The target is an SH3b domain-containing protein from Streptomyces, and the binder is a nanobody. The site spans strands and loops rich in aromatic side chains, with basic and polar residues among them.

Target sequence: MRTPARLVALTSAALLTTGGATLAVAPTASAVSMPSKCQYAWNTPHYAKTTAVVNLRTGPSTSYSSKGNLSKRTRFTHYCIAYPHGKNWAWGKVTSGPNKGKRGWVYYKYLTL

Starting nanobody: QVQLQESGGGLVQPGGSLRLSCAASGFTIRENEMYWVRQAPEKGLEWVSTIMHGINISYYKESVKGRFTVSRDNAKNTLYLQMNSLKPEDAAQYYCATDREDDYEGDSLYRGQGTQVTVSS

Modelled complex:
Amino acid sequence: MRTPARLVALTSAALLTTGGATLAVAPTASAVSMPSKCQYAWNTPHYAKTTAVVNLRTGPSTSYSSKGNLSKRTRFTHYCIAYPHGKNWAWGKVTSGPNKGKRGWVYYKYLTL
Amino acid sequence: QVQLQESGGGLVQPGGSLRLSCAASGFTIRENEMYWVRQAPEKGLEWVSTIMHGINISYYKESVKGRFTVSRDNAKNTLYLQMNSLKPEDAAQYYCATDREDDYEGDSLYRGQGTQVTVSS
Repeated sequence: MRTPARLVALTSAALLTTGGATLAVAPTASAVSMPSKCQYAWNTPHYAKTTAVVNLRTGPSTSYSSKGNLSKRTRFTHYCIAYPHGKNWAWGKVTSGPNKGKRGWVYYKYLTL
Repeated sequence: QVQLQESGGGLVQPGGSLRLSCAASGFTIRENEMYWVRQAPEKGLEWVSTIMHGINISYYKESVKGRFTVSRDNAKNTLYLQMNSLKPEDAAQYYCATDREDDYEGDSLYRGQGTQVTVSS
């Protein structure tokens, strides 16, 4: 559902841009819906690559399950971080390799600037 | 080889200030997450603050937010912790730290020998 909120996330790209909704909220570059665990959101997406083999996790610590490993040099666009216990995890979307399209958390140390 | 050398600790009265320094060698602090952690007697290691690699964003344990400021001087490869309005509960051995290179996802830390901060009442 998505209502009164403003919403909006961009859901898919331009493909689903329908006007309207009651309540509508215009699609924007911030259509990616960020997890509630984000503690600091970037003003614009950060485009990075992994510098090591890393887990793509369901949450921002090693206590969360892995959705799979990302090879070194996998492209990852990230939108926010969380730092439970002081260690940085970035949340975003994999944009290259076998896990392309998946979203999740990567330990920030292993992301390029 | 990686080395971290903390300094600047000492004895202060409540409300006082200290500035801790951490000289790093064997790696570049600009390219690594850097932390301040502390340990009081008979207690576990407690995270104090982090400064992110590559950008100037820092964050803090809630009890020190607004009183402590972490910073770095990339040219001197040195990390700092400015501690103001010190309280008795801030007394501890303070360490600067970074993730160990052979440690997956930061489960442990490389740290120096530390510097003692004592806050007398």

Every effect reported here rests on a computed rating of a predicted interface, so neither structures nor outcomes are measured. Numbering is sequential along each chain and follows no antibody scheme. Each mutant is built from and compared with the incumbent, the best design so far.

What comes of changing Met52 to Val and Glu105 to Met? The pair is predicted to diminish binding sharply. In the starting design, CDR2's Met52 lies against target Trp42, Ile81, Asn88 and Tyr108, while CDR3's Glu105 forms a salt bridge with target Arg57 and a hydrogen bond with Asn55. Valine has less reach and methionine has no charge, so either could hurt, but the mutant cannot be placed reliably.

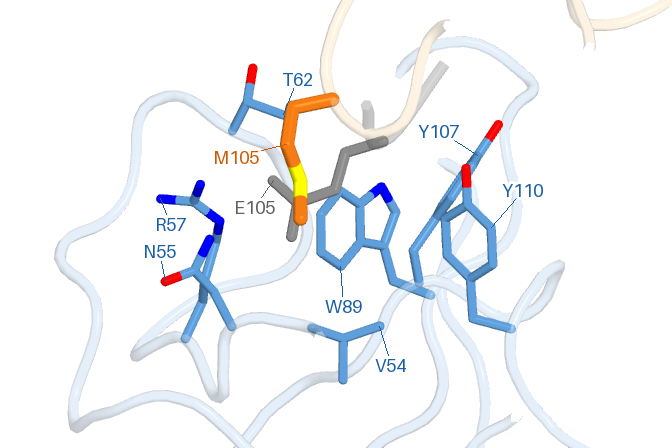
Glu105 to Met near target Asn55 and Arg57, with the old side chain gray, the new one orange and target residues blue. Each close-up shows one of several predicted models, with close polar atoms joined by dashes; a bond that most other predictions lack is treated as absent in the text.

How about Tyr35 to Phe with Tyr104 to Pro? This mutant is predicted to boost binding and becomes the incumbent. In CDR1, position 35 gives up its hydrogen bond to target Tyr107 but keeps contact with Lys87 and adds Gly86. In CDR3, position 104 leaves target Val54 and Asn55 for Tyr107, Lys109 and Tyr110, and its backbone bonds to Lys87. Proline may favor a better-fitting loop shape, though neither mutation is tested alone.

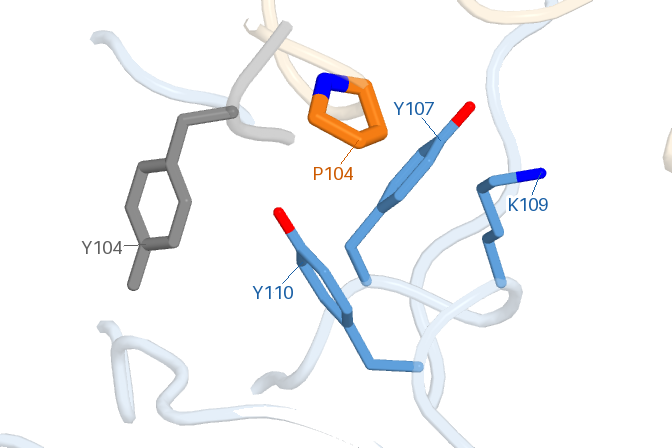
Tyr104 to Pro beside target Tyr107, Lys109 and Tyr110, with the old binder overlaid on the new pose.

What does Asp107 to Glu do in CDR3? It is predicted to be deleterious. The aspartate only grazes target Lys87, whereas the longer glutamate hydrogen-bonds to Thr62. Elsewhere, binder Asn32 loses its bond to target Lys109, and binder Pro104 trades its Lys87 and Lys109 contacts for a backbone bond to target Tyr110. These mixed changes do not clearly explain the result.

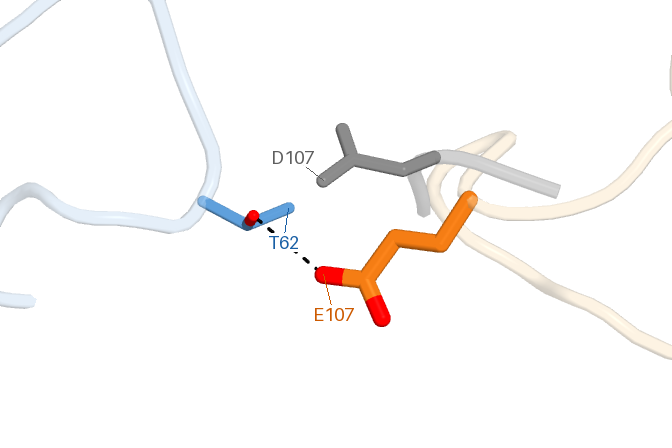
Asp107 to Glu beside target Thr62.

And Ser108 to Tyr, one step along the loop? Binding is predicted to diminish greatly. Both residues merely brush target Lys87, so the ring adds bulk without useful contact. Binder Asn32 and Pro104 lose the same contacts as in the previous mutant, but why the drop is so large is unclear.

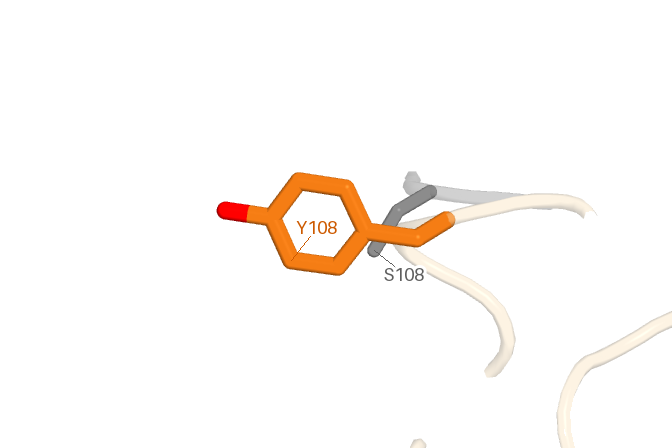
Ser108 to Tyr, with no target residue near enough to draw.

What follows from Asn32 to Tyr plus Gly106 to Pro? Together they are predicted to be strongly deleterious. In the incumbent, CDR1's Asn32 hydrogen-bonds to target Lys109, and the backbone of CDR3's Gly106 bonds to target Lys87. No dependable complex emerges for the mutant. Proline may forbid a backbone shape that glycine allows, although the tyrosine could also be responsible.

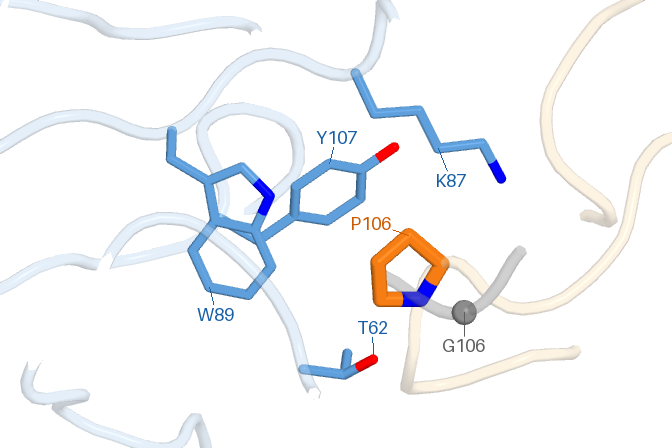
Gly106 to Pro near target Lys87, Trp89 and Tyr107.

How does His53 to Tyr fare alongside Glu105 to Ser? The combination is predicted to diminish binding markedly. In CDR2, position 53 stays against target Tyr108 and exchanges contact with Leu113 for a bond to the Leu111 backbone. The short, neutral serine loses glutamate's links to target Asn55 and Arg57 and scarcely reaches Thr62 or Trp89. That loss is a plausible cause, but it is not isolated here.

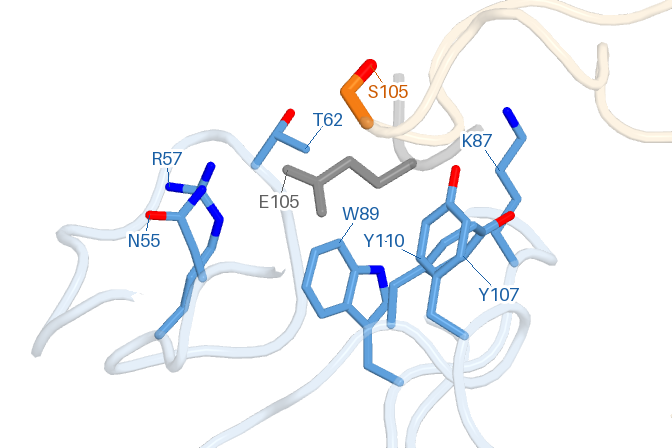
Glu105 to Ser among target Asn55, Arg57, Thr62 and Trp89.

What happens when CDR2 gains a methyl group, through Gly54 to Ala? The mutation is predicted to be highly deleterious. Glycine lightly touches target Leu113, and alanine makes no lasting contact. Binder Asn32 and Pro104 again lose their hold on target Lys109. With so little direct contact at stake, glycine may matter for the shape of the loop.

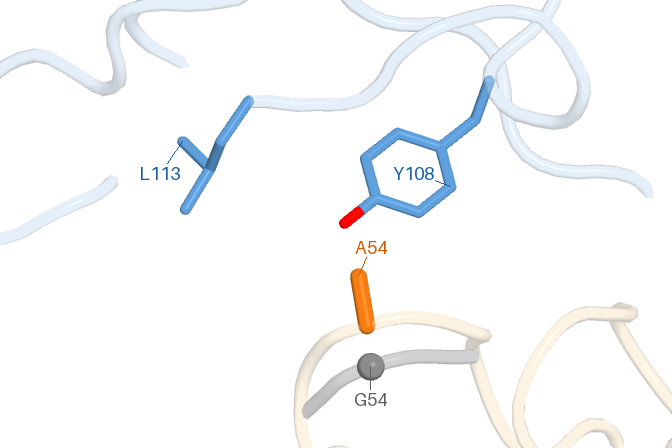
Gly54 to Ala near target Tyr108 and Leu113.

What of Thr50 to Ser and Met52 to Tyr, also in CDR2? They are predicted to diminish binding severely. Thr50 normally bonds to the backbone of target Gly86, and flexible Met52 fits against a largely hydrophobic patch around target Trp42 and Ile81. A rigid ring might fit poorly there, but the mutant's placement is too uncertain to tell which mutation matters.

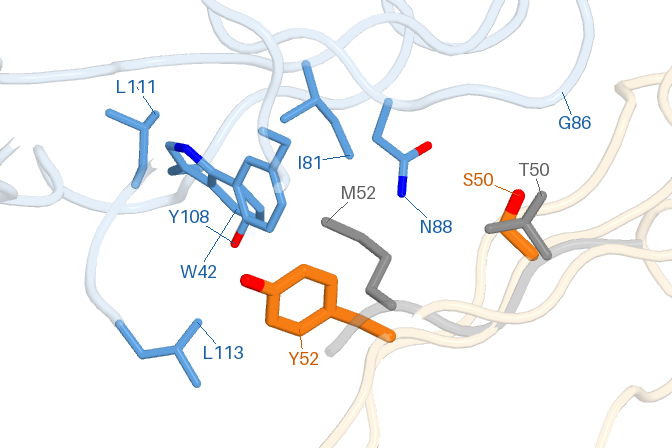
Met52 to Tyr and Thr50 to Ser with target Trp42, Ile81, Gly86 and Tyr108.

What if Asp107 to Glu is paired with Leu109 to Trp? This CDR3 pair is predicted to be beneficial, and both mutations enter the incumbent. Glu107 again reaches target Thr62, Trp109 rests against target Lys87 as leucine did, and binder Tyr59 gains a bond to target Asn88. Since Glu107 alone is unfavorable, tryptophan makes the difference, perhaps by giving the lysine a broad aromatic face. The earlier losses at binder Asn32 and Pro104 recur, so they need not prevent a gain.

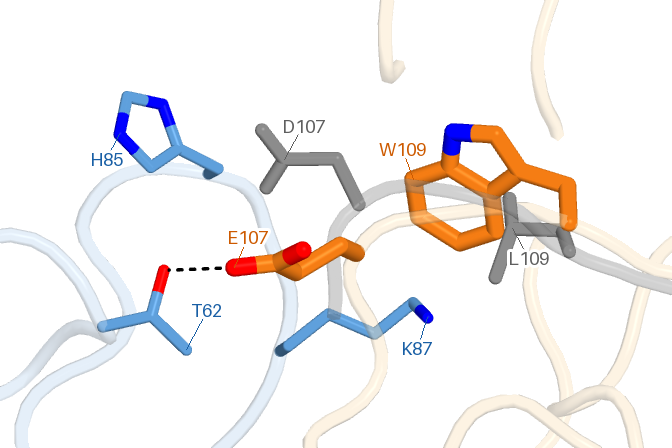
Asp107 to Glu and Leu109 to Trp with target Thr62, His85 and Lys87.

Where do Glu33 to Asp and Tyr59 to Arg lead? They are predicted to diminish binding. Shortened, CDR1's position 33 hardly reaches its former target partners, Asn88 and Tyr108. Arg59 in CDR2 keeps contact with target Tyr83 and adds Tyr40, but lacks tyrosine's bond to Asn88. Losing hydrogen bonds to that asparagine may outweigh the contacts gained by binder Met52 and His53.

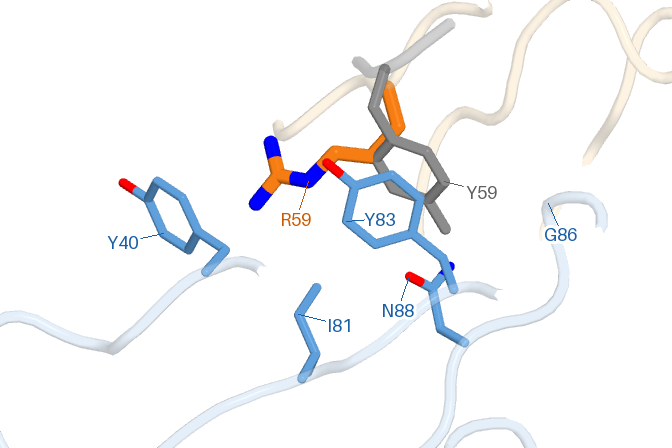
Tyr59 to Arg near target Tyr40, Tyr83 and Asn88.

What is the effect of Gly106 to Glu? It is predicted to be strongly deleterious. The incumbent's glycine bonds through its backbone to target Lys87, and the mutant has no trustworthy bound arrangement. An acid near lysine looks attractive, but this result and the earlier proline mutant are both consistent with a need for glycine's small size or flexibility.

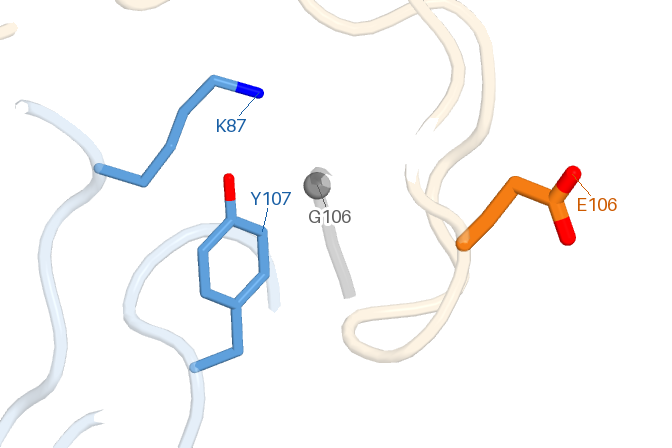
Gly106 to Glu near target Lys87 and Tyr107, with the mutant overlaid on the earlier design's pose.

How does Arg100 to Gln turn out? This CDR3 mutation is predicted to diminish binding steeply. Arginine only skims target Lys109, yet without it the nanobody cannot be positioned with confidence. The interface contacts do not explain this; a role in supporting the loop is possible.

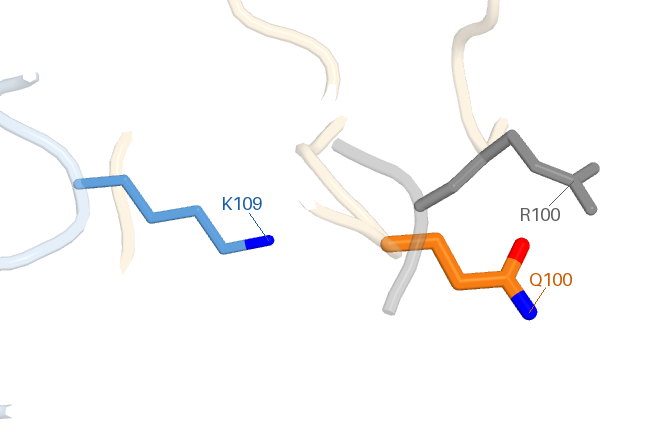
Arg100 to Gln beside target Lys109.

What about returning Pro104 to Tyr while changing Glu105 to Asp? The result is predicted to be very deleterious. Tyr104 lies against target Ala52 and Tyr110, and the backbone bond to Tyr110 passes from binder position 104 to Asp103. Aspartate keeps glutamate's contacts, including the salt bridge. The contacts thus offer no clear cause, though the loop may miss proline's rigidity or strain to accommodate a shorter acid.

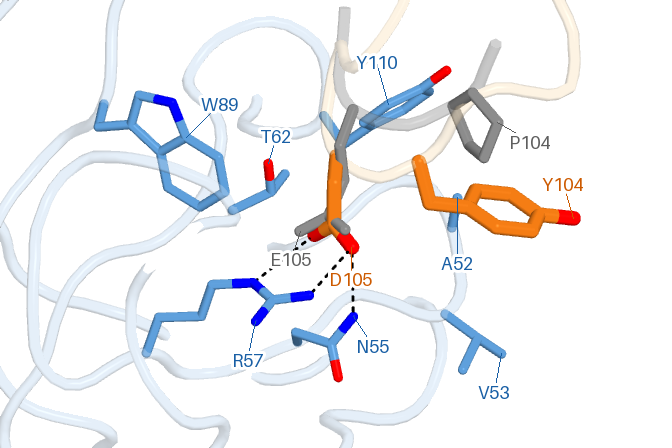
Glu105 to Asp and Pro104 to Tyr with target Ala52, Asn55, Arg57 and Tyr110.

And Glu105 to Phe on its own? Binding is predicted to diminish. The ring sits only loosely by target Asn55, Arg57, Thr62 and Tyr107, without glutamate's hydrogen bond or salt bridge, and binder Tyr59 loses its bond to target Asn88. This polar, basic patch appears to prefer a carboxylate to hydrophobic bulk.

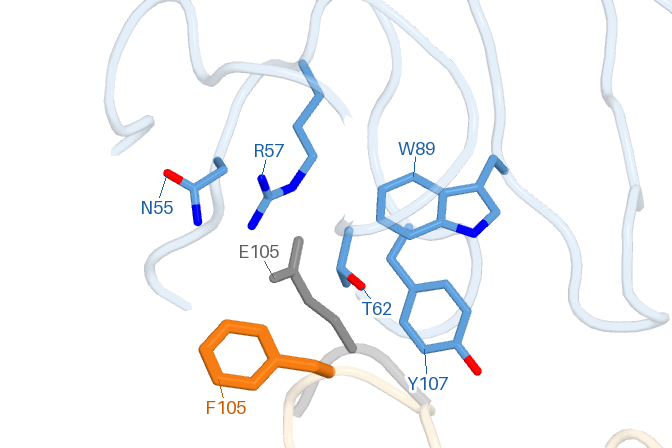
Glu105 to Phe among target Asn55, Arg57, Thr62, Trp89 and Tyr107.

How do Thr50 to Ser and Asp99 to Leu fare together? They are predicted to be severely deleterious. In the incumbent, CDR2's Thr50 bonds to the backbone of target Gly86, while CDR3's Asp99 forms a salt bridge with target Lys87, hydrogen-bonds to Tyr107 and lies against Lys109. Leucine offers this basic patch neither a charge nor a side-chain hydrogen bond, which may account for the drop. However, the mutant's position on the target is uncertain, and Thr50 to Ser also appears in an earlier unfavorable pair, so either mutation could be responsible.

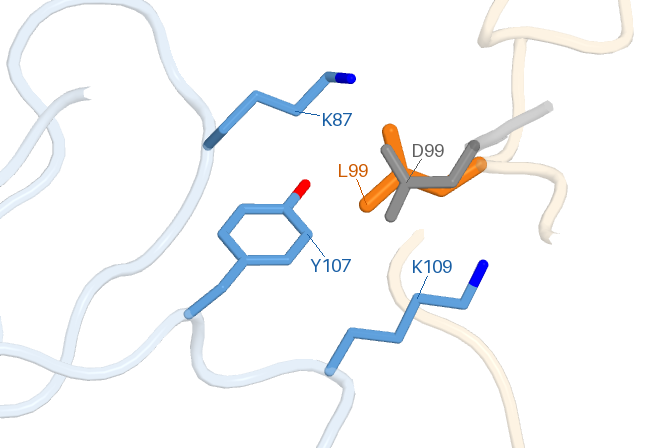
Asp99 to Leu near target Lys87, Tyr107 and Lys109, with the mutant overlaid on the earlier design's pose.

What does His53 to Arg do in CDR2? It is predicted to boost binding and is carried forward. Arginine keeps histidine's contacts with target Tyr108 and Leu113, adds Lys109, and hydrogen-bonds to the backbones of Tyr108, Lys109 and Leu111. Its long, donor-rich side chain probably suits these backbone carbonyls well enough to offset binder Ile55 losing contact with target Trp42.

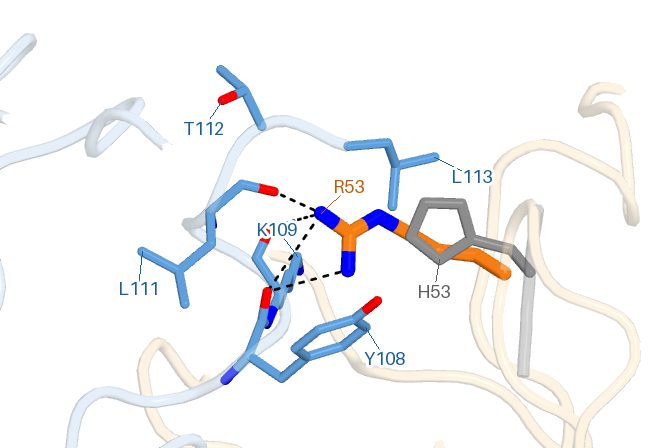
His53 to Arg with target Tyr108, Lys109, Leu111 and Leu113.

This last incumbent is the best design overall and is predicted to bind far better than the start. It carries Tyr35 to Phe, His53 to Arg, Tyr104 to Pro, Asp107 to Glu and Leu109 to Trp.

Final nanobody: QVQLQESGGGLVQPGGSLRLSCAASGFTIRENEMFWVRQAPEKGLEWVSTIMRGINISYYKESVKGRFTVSRDNAKNTLYLQMNSLKPEDAAQYYCATDREDDPEGESWYRGQGTQVTVSS

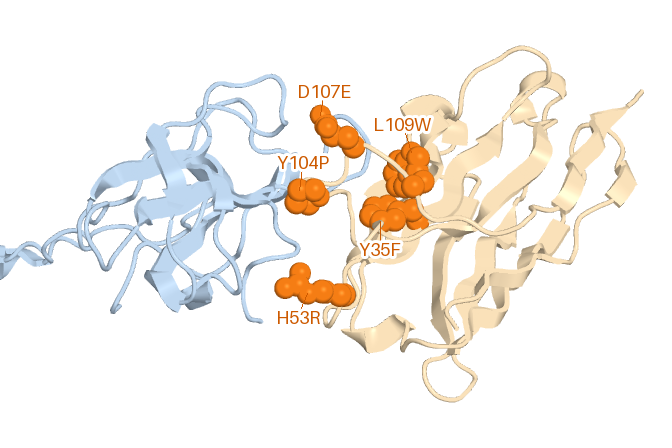
The whole final complex, with the target pale blue, the binder pale orange and side chains that differ from the start as orange spheres.

In CDR2, the predictions favor Arg53 facing the backbone near the target's C terminus, and keeping Met52 on the hydrophobic patch. In CDR3, they favor Glu105 against target Asn55 and Arg57. Around target Lys87, the preferred design combines aromatic Phe35 and Trp109 with acidic Asp99. It also keeps binder Glu33 and Thr50 as hydrogen-bond partners and Pro104 in the loop, although the evidence for these, as for Phe35, Met52 and Asp99, comes only from paired mutations. The predictions argue against replacing binder Gly54, Gly106 or Arg100, putting a bulky ring at 108, or trading the acids at 99 and 105 for uncharged side chains.